The target is an XRE family transcriptional regulator.

Target sequence: MEKEFINGYRRMGIDIEPLEDGTVKVTQARLINGYILNQKQLIERGKELYPDAKIIPVAYSLNVDDITIEWIESKMQEFGIKRNDLIKQLAIDRSSLSLIMSGKRELSKPMRATFFYYFLTYELNRDFREHLDSL

Starting minibinder sequence: QSERERKREEALEKLEELEQEIRELAKNGKLSPQQALHLIAQLSRARREFEEDEDWTVIDVLLYIEQIRDQIQ

In silico complex, binder last:
Amino acid sequence: MEKEFINGYRRMGIDIEPLEDGTVKVTQARLINGYILNQKQLIERGKELYPDAKIIPVAYSLNVDDITIEWIESKMQEFGIKRNDLIKQLAIDRSSLSLIMSGKRELSKPMRATFFYYFLTYELNRDFREHLDSL
Amino acid sequence: QSERERKREEALEKLEELEQEIRELAKNGKLSPQQALHLIAQLSRARREFEEDEDWTVIDVLLYIEQIRDQIQ
């Protein structure tokens, strides 16, 4: 029962880790439906399994190293996004985008996050359009 | 076998119950129509995945429902 729910939470992007001192660390490792859990919600999740334990909530933190040029290109192909769309929608000048996509200019951490949330917006909109089409 | 089918039917009933709750909240002005449509789309996706994807378990459905309830408060 306890182990099944811990594994289920992990599949839903939440790591629940009992520590040696009896505290329980609850981390949001992935976004589901684009939703960021607050600290109160993470504590409530830990309390459901460990009602008497001290819960340490750890909010979602983006792993920027996963956002590579190859990842960006893959997402552009998936959603049919062209470079001209990026220029307009992310307000990136054409020469800067060219340097970034060729690898001649390094993607900064904030820029990696910008691409991550930009494509997340497309993913969430696609899910909504698919629902409407199923009506 | 028979118990597995019963638990799956119970999970699908819980998805329907949450959908009806969302529609009622929207009807009473507690959710905007846009919020309600967004949540219902998430439920529709979960129902499809549970029915079509053998990897989705009853526990996965229950935890997904919990995630949606967090968005409602």

Each effect reflects how a prediction model rated the interface, so structures and outcomes alike were computed rather than measured.

## Step 1: I68V

The first change, I68V in the binder's third helix, gave a better predicted binder and became the baseline. Valine kept isoleucine's branched, hydrophobic character with one carbon fewer. Neither residue made a lasting contact with the target, so the contacts did not explain the gain.

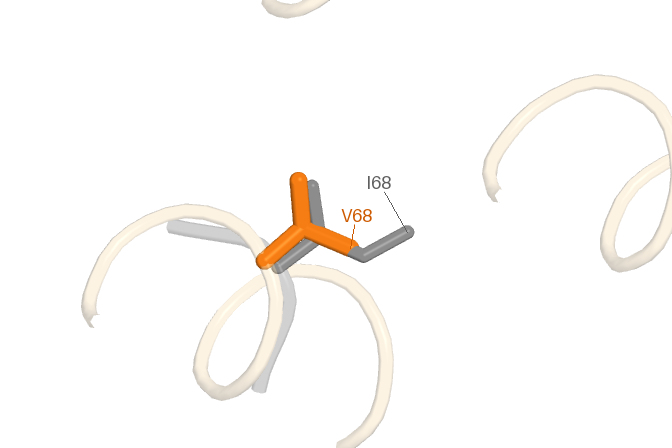
I68V, with the old side chain in gray and the new one in orange; target residues, blue in close-ups, are too distant to appear here. The close-ups each come from a single predicted structure, whose polar contacts are dashed; the text counts only contacts that most of the models share.

## Step 2: R45H

With R45H in the second helix, the design was expected to be a much weaker binder. The binder's Arg45 had formed a salt bridge with target Asp127 in the starting design, although in the baseline it only grazed Asp127 and Asn33. With the shorter, mostly uncharged histidine, the binder could not be placed reliably on the target, and the change was dropped.

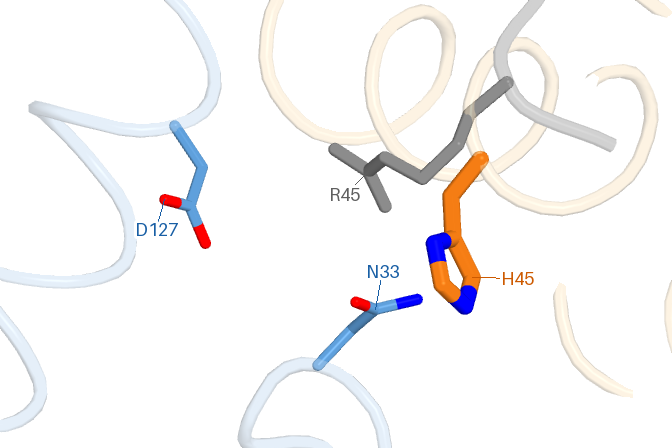
The binder's R45H change beside target Asn33 and Asp127.

## Step 3: L37Q+R45H

Combining L37Q+R45H in the second helix produced a better predicted binder, and both changes were carried forward. The binder's Gln37 rested against target Phe128 as Leu37 had, while His45 made no consistent contact.

Since R45H alone had done badly, L37Q made the difference in this setting, and arginine was evidently dispensable. Glutamine may suit a partly exposed spot, lying against the aromatic ring while offering its amide to water. The contacts did not reveal why that would offset the histidine, and L37Q was not tried alone.

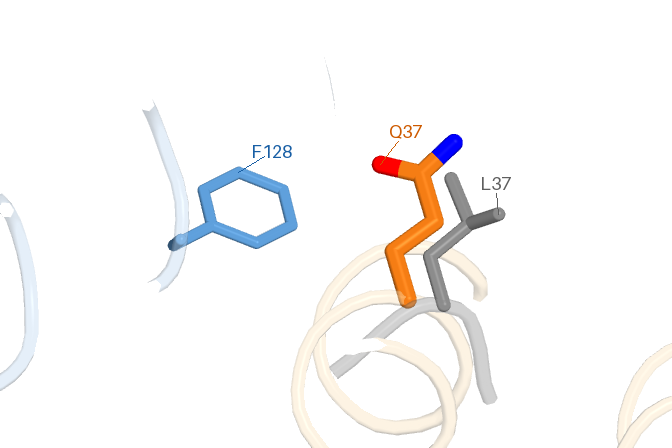
The binder's L37Q change next to target Phe128.

## Step 4: I40L+E66R

The pair I40L+E66R made a far poorer predicted binder and was discarded. The binder's Ile40, in the second helix, had no regular target partner. Its Glu66, in the third, hydrogen-bonded to target Tyr9 and lay against target Arg45, close to the like charge of target Glu48.

An arginine might have paired with Glu48, but it would also have brought positive charge beside the target's Arg45 and put the hydrogen bond at risk. That remained an inference, since the modelled complex was unreliable and two residues had changed.

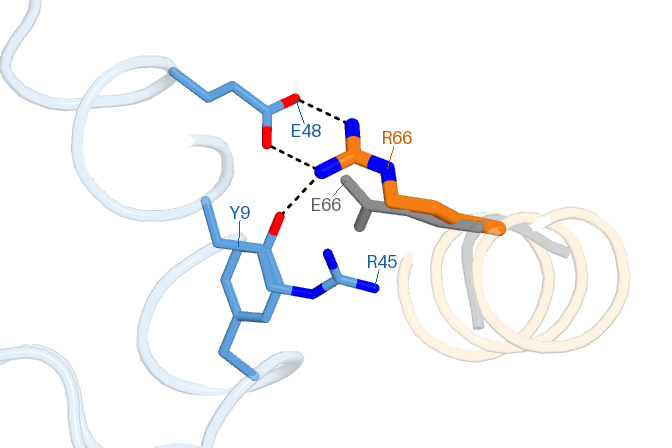
E66R with target Tyr9, Arg45 and Glu48.

## Step 5: A41H

After A41H in the second helix, the design was expected to be a weaker binder, so alanine stayed. The binder's Ala41 had tucked its methyl group against target Phe128 and His131. Histidine kept the His131 contact, added a hydrogen bond to it and reached target Asp127, but lost Phe128. A snug nonpolar fit seemed to be worth more here than added polar contacts.

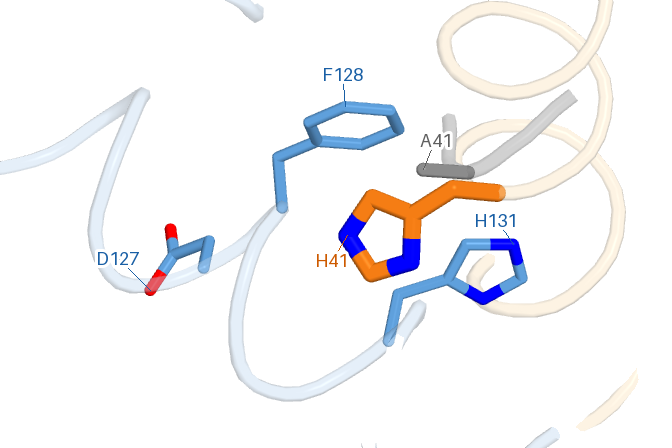
A41H among target Asp127, Phe128 and His131.

## Step 6: S44F+D70E

S44F+D70E yielded a much poorer predicted binder, leaving the baseline as it was. The binder's Ser44, in the second helix, had only brushed target His131. Its Asp70, in the third, lay against target Tyr35 and Gln41, with a backbone hydrogen bond to Tyr35 and a salt bridge to target Arg45. Both replacements added bulk, but the variant had no dependable binding arrangement, and this step could not separate their effects.

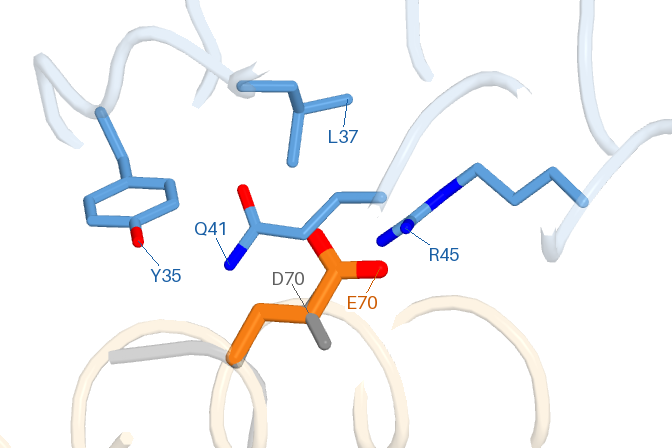
D70E, with the variant laid onto the earlier design's pose, near target Tyr35, Leu37, Gln41 and Arg45.

## Step 7: L18Q+N28E

Two changes in the first helix, L18Q+N28E, gave a design expected to be a far weaker binder, and neither was kept. Neither position engaged the target before or after. Elsewhere, binder Asp70 lost its closeness to the like-charged target Glu44, which hardly explained a decline. A polar residue in place of Leu18 may have disturbed the binder's own packing, though the added charge at position 28 could also have mattered.

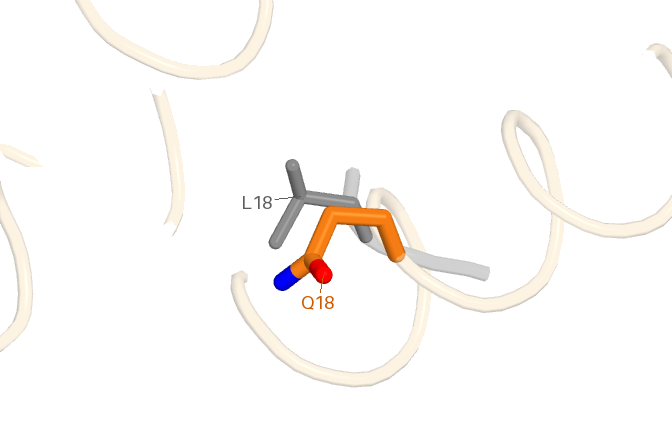
L18Q, with no target residue near enough to be drawn.

## Step 8: H38S+I40V

H38S+I40V shortened two side chains in the second helix and made a much poorer predicted binder, which was set aside. The binder's His38 had leaned on target Phe128, whereas Ile40 had no persistent target contact. Serine could not offer the same broad surface to an aromatic ring, making it a plausible cause. However, the variant's placement was uncertain, and a contribution from I40V could not be excluded.

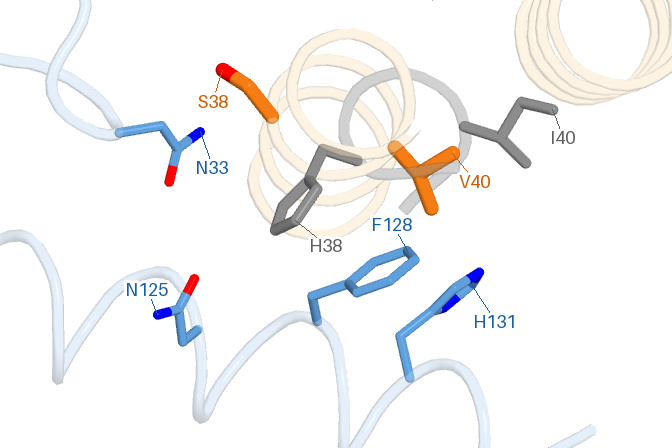
H38S+I40V with target Asn33, Asn125, Phe128 and His131.

## Step 9: Y64L+E66D

With Y64L+E66D in the third helix, the design was expected to be a much weaker binder, and the baseline held. The binder's Tyr64 had served a double purpose, lying against target Met12 and hydrogen-bonding to target Asn33. Leucine's side chain could supply only the hydrophobic part. Aspartate preserved the charge of binder Glu66 but may have fallen short of target Tyr9. No trustworthy complex emerged to show which change mattered.

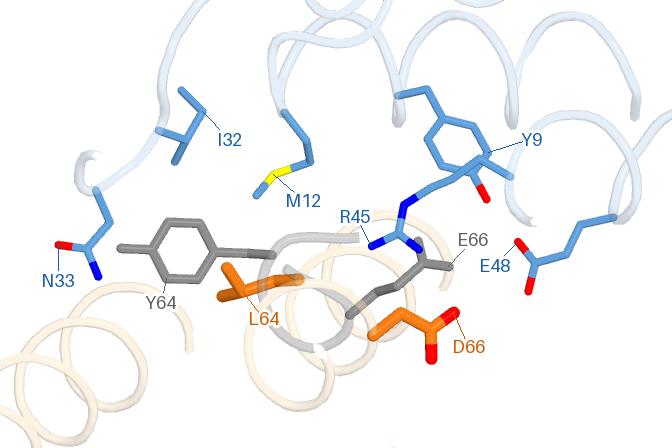
Y64L+E66D with target Tyr9, Met12, Ile32, Asn33, Arg45 and Glu48.

## Step 10: Q37F+L63I

Next came Q37F+L63I, a far poorer predicted binder that was not retained. The binder's Gln37 had touched target Phe128, while Leu63, in the third helix, nestled among target Phe5, Gly8, Tyr9 and Met12.

Glycine leaves a hollow on a helix surface, and leucine may have filled this one better than isoleucine, which branches nearer the backbone. The large ring at binder position 37 was another possible cause, and the modelled complex was too uncertain to decide.

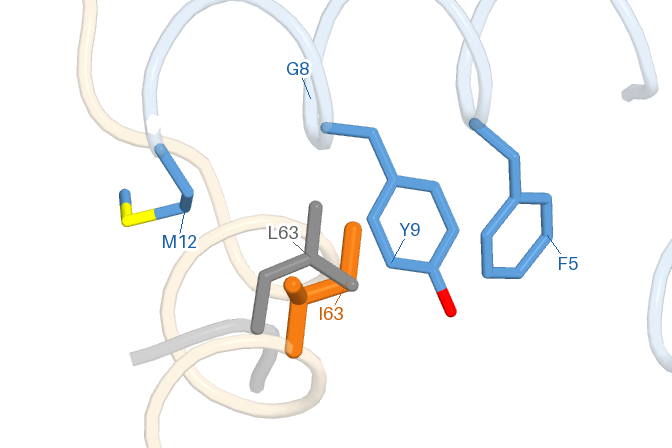
L63I beside target Phe5, Gly8, Tyr9 and Met12.

## Step 11: A41R+L63F

The variant A41R+L63F was expected to be a much weaker binder and went no further. Both changes enlarged binder residues that already sat against the target: Ala41 at Phe128 and His131, and Leu63 at the patch around Gly8. The model found no convincing fit. Crowding was a reasonable guess, in keeping with the earlier histidine at position 41, but neither change was isolated.

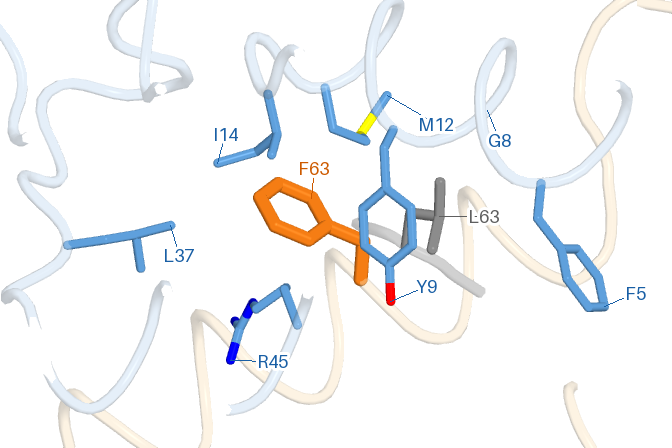
L63F with target Phe5, Gly8, Tyr9, Met12, Ile14, Leu37 and Arg45.

## Step 12: S44F

On its own, S44F gave a far poorer predicted binder, so serine remained. The binder's Ser44 had made only glancing contact with target His131, yet with phenylalanine the binder's position on the target became uncertain. Because there was so little contact to lose, the cost probably came from introducing a large hydrophobic ring at the interface edge.

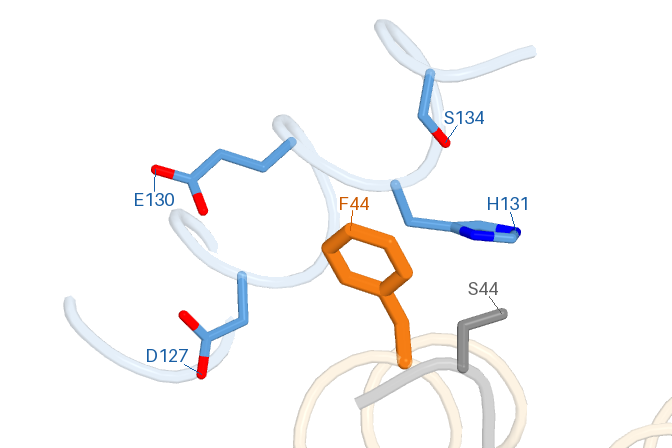
S44F near target Asp127, Glu130, His131 and Ser134.

## Step 13: A41N+Q42N

Placing adjacent asparagines in the second helix, A41N+Q42N, resulted in a much poorer predicted binder that was rejected. The binder's Gln42 had lain against target Asn33 and hydrogen-bonded to it, and a shorter amide might not have reached. Asn41 meanwhile put a larger, polar group where alanine had met target Phe128 and His131. Without a reliable structure for the variant, either explanation remained possible.

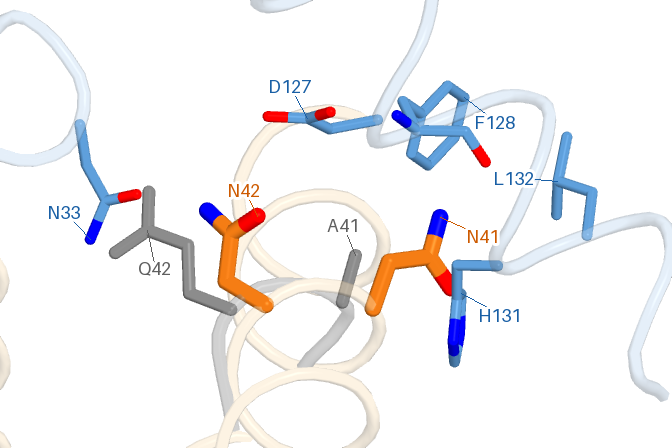
A41N+Q42N, overlaid on the earlier design's pose, with target Asn33, Asp127, Phe128, His131 and Leu132.

## Step 14: D70E

With D70E alone, the design was expected to be a far weaker binder, and aspartate was kept. Glutamate carried the same charge on a side chain one carbon longer, yet no well-defined complex was predicted. The extra length may have spoiled the fit against target Tyr35, Gln41 and Arg45, or pushed the charge toward target Glu44. Each half of step 6 had now proved enough to cause a large predicted loss.

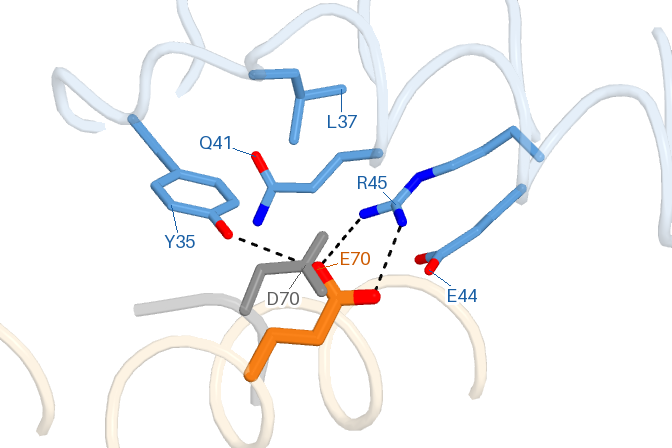
D70E with target Tyr35, Leu37, Gln41, Glu44 and Arg45.

## Step 15: K14L+P33Q

K14L+P33Q, in the first and second helices respectively, made a better predicted binder and became the new baseline. Neither position had a lasting target contact before or after. Elsewhere, binder Gln67 gained contact with target Tyr35, while binder Asp70 lost its backbone hydrogen bond to that residue. The benefit may have come indirectly, through the arrangement of the binder's helices, and could not be assigned to either change.

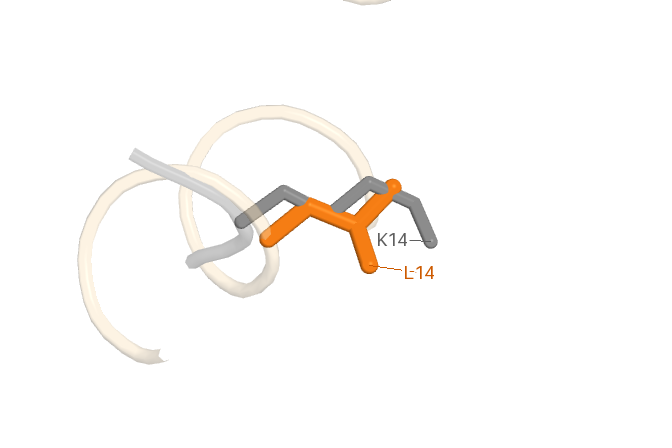
K14L, with no target residue within drawing distance.

## Step 16: S2T

The change S2T left the design about as good a predicted binder as the baseline, and it was not adopted. Position 2 lay in the loop at the binder's N terminus, where neither serine nor threonine engaged the target. Little effect was consistent with exchanging similar polar residues away from the interface.

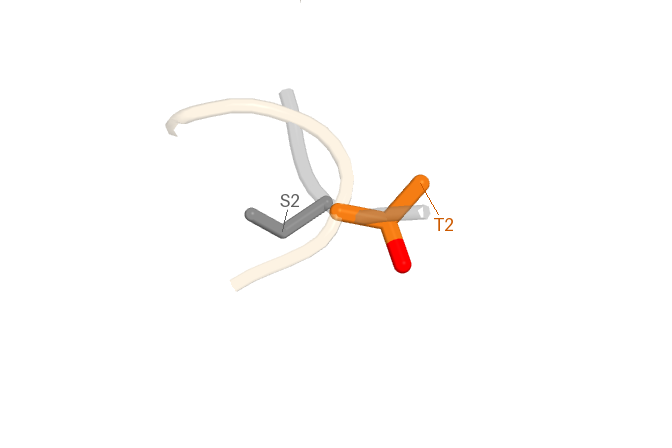
S2T, with no target residue close enough to show.

## Step 17: D70E

Applied to the baseline that now carried Leu14 and Gln33, D70E gave a much poorer predicted binder and was dropped again. Here binder Asp70 already lacked its backbone hydrogen bond, but still touched target Tyr35 and Gln41 and formed the salt bridge with target Arg45. Glutamate once more left the complex unresolved, suggesting that the preference for aspartate reflected side-chain reach and did not depend on that bond.

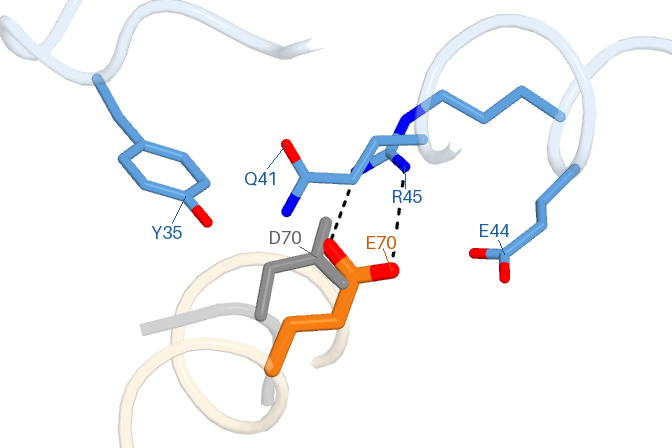
D70E alongside target Tyr35, Gln41, Glu44 and Arg45.

## Step 18: S44F

When S44F was made on the same baseline, the design was expected to be a much weaker binder, and Ser44 stayed. This time the new contacts could be read. The binder's Phe44 pressed against target His131, its Arg48 formed a salt bridge with target Glu130, and its Trp56 and Tyr64 reached target Met12 and Ile32, respectively.

In exchange, binder His38 lost target Phe128, binder Leu63 lost target Phe5, and Tyr64 lost its hydrogen bond to target Asn33. The ring appeared to shift the wider interface, trading established contacts for less useful ones.

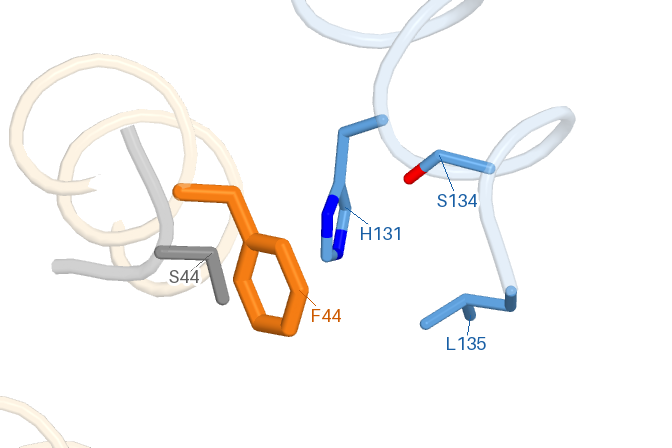
S44F with target His131, Ser134 and Leu135.

## Step 19: L63T+Q67I

In the third helix, L63T+Q67I produced a far poorer predicted binder, and the baseline stood. The binder's Leu63 had covered target Phe5, Gly8 and Tyr9, while its Gln67 touched target Met12 and Tyr35 and hydrogen-bonded to the backbone of target Ile32. Threonine offered less hydrophobic surface, isoleucine's side chain could not form that bond, and both tend to favor helices less. Any of these might have contributed, but the variant could not be positioned with confidence.

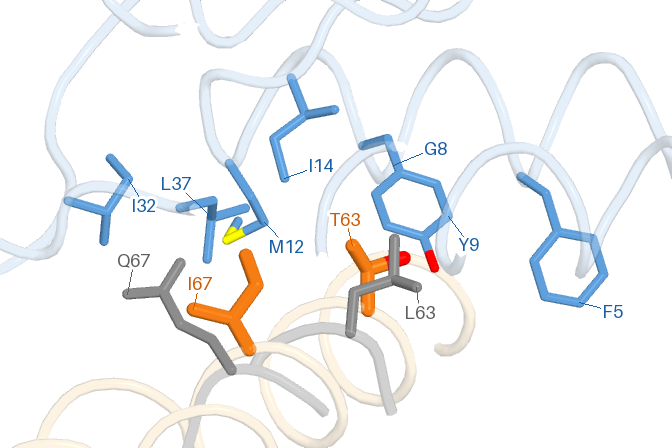
L63T+Q67I with target Phe5, Gly8, Tyr9, Met12, Ile14, Ile32 and Leu37.

## The final design and what the predictions favored

The best design came from step 15 and carried K14L+P33Q+L37Q+R45H+I68V. It was expected to be a much stronger binder than the starting design, and its interface was modelled with confidence.

Final sequence: QSERERKREEALELLEELEQEIRELAKNGKLSQQQAQHLIAQLSHARREFEEDEDWTVIDVLLYIEQVRDQIQ

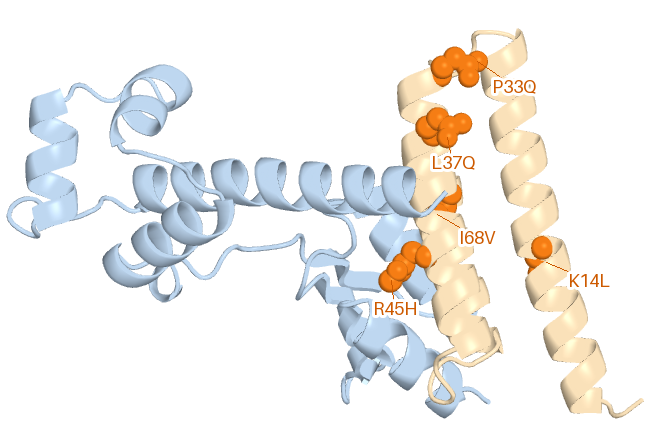
The final complex, with the target in pale blue, the binder in pale orange and side chains that differ from the start as orange spheres.

The predictions favored preserving the contact face of the binder's third helix. Hydrophobic Ile59 and Leu63 covered the target helix around Phe5 and Gly8, while Tyr64 and Gln67 combined contact with target Met12 and hydrogen bonds to the target's Ile32–Asn33 loop. Acidic binder residues met target arginines, Asp60 pairing with Arg11, and Glu66 and Asp70 with Arg45, while binder Gln71 lay against target Tyr35. The evidence was clearest for the short aspartate at position 70, since positions 63, 64, 66 and 67 were changed only in pairs, and 59, 60 and 71 were never varied.

On the binder's second helix, the predictions favored Gln37 and His38 against target Phe128, Gln42 reaching target Asn33, and small residues at 41 and 44 beside target His131. The changes to avoid were added bulk at 41 or 44, a longer acid at 70, and His45 without Gln37. Of the five retained changes, only L37Q was at a position in consistent contact with the target in the final design, so the predictions favored keeping this close fit intact and making adjustments at its edge or elsewhere in the binder's helices.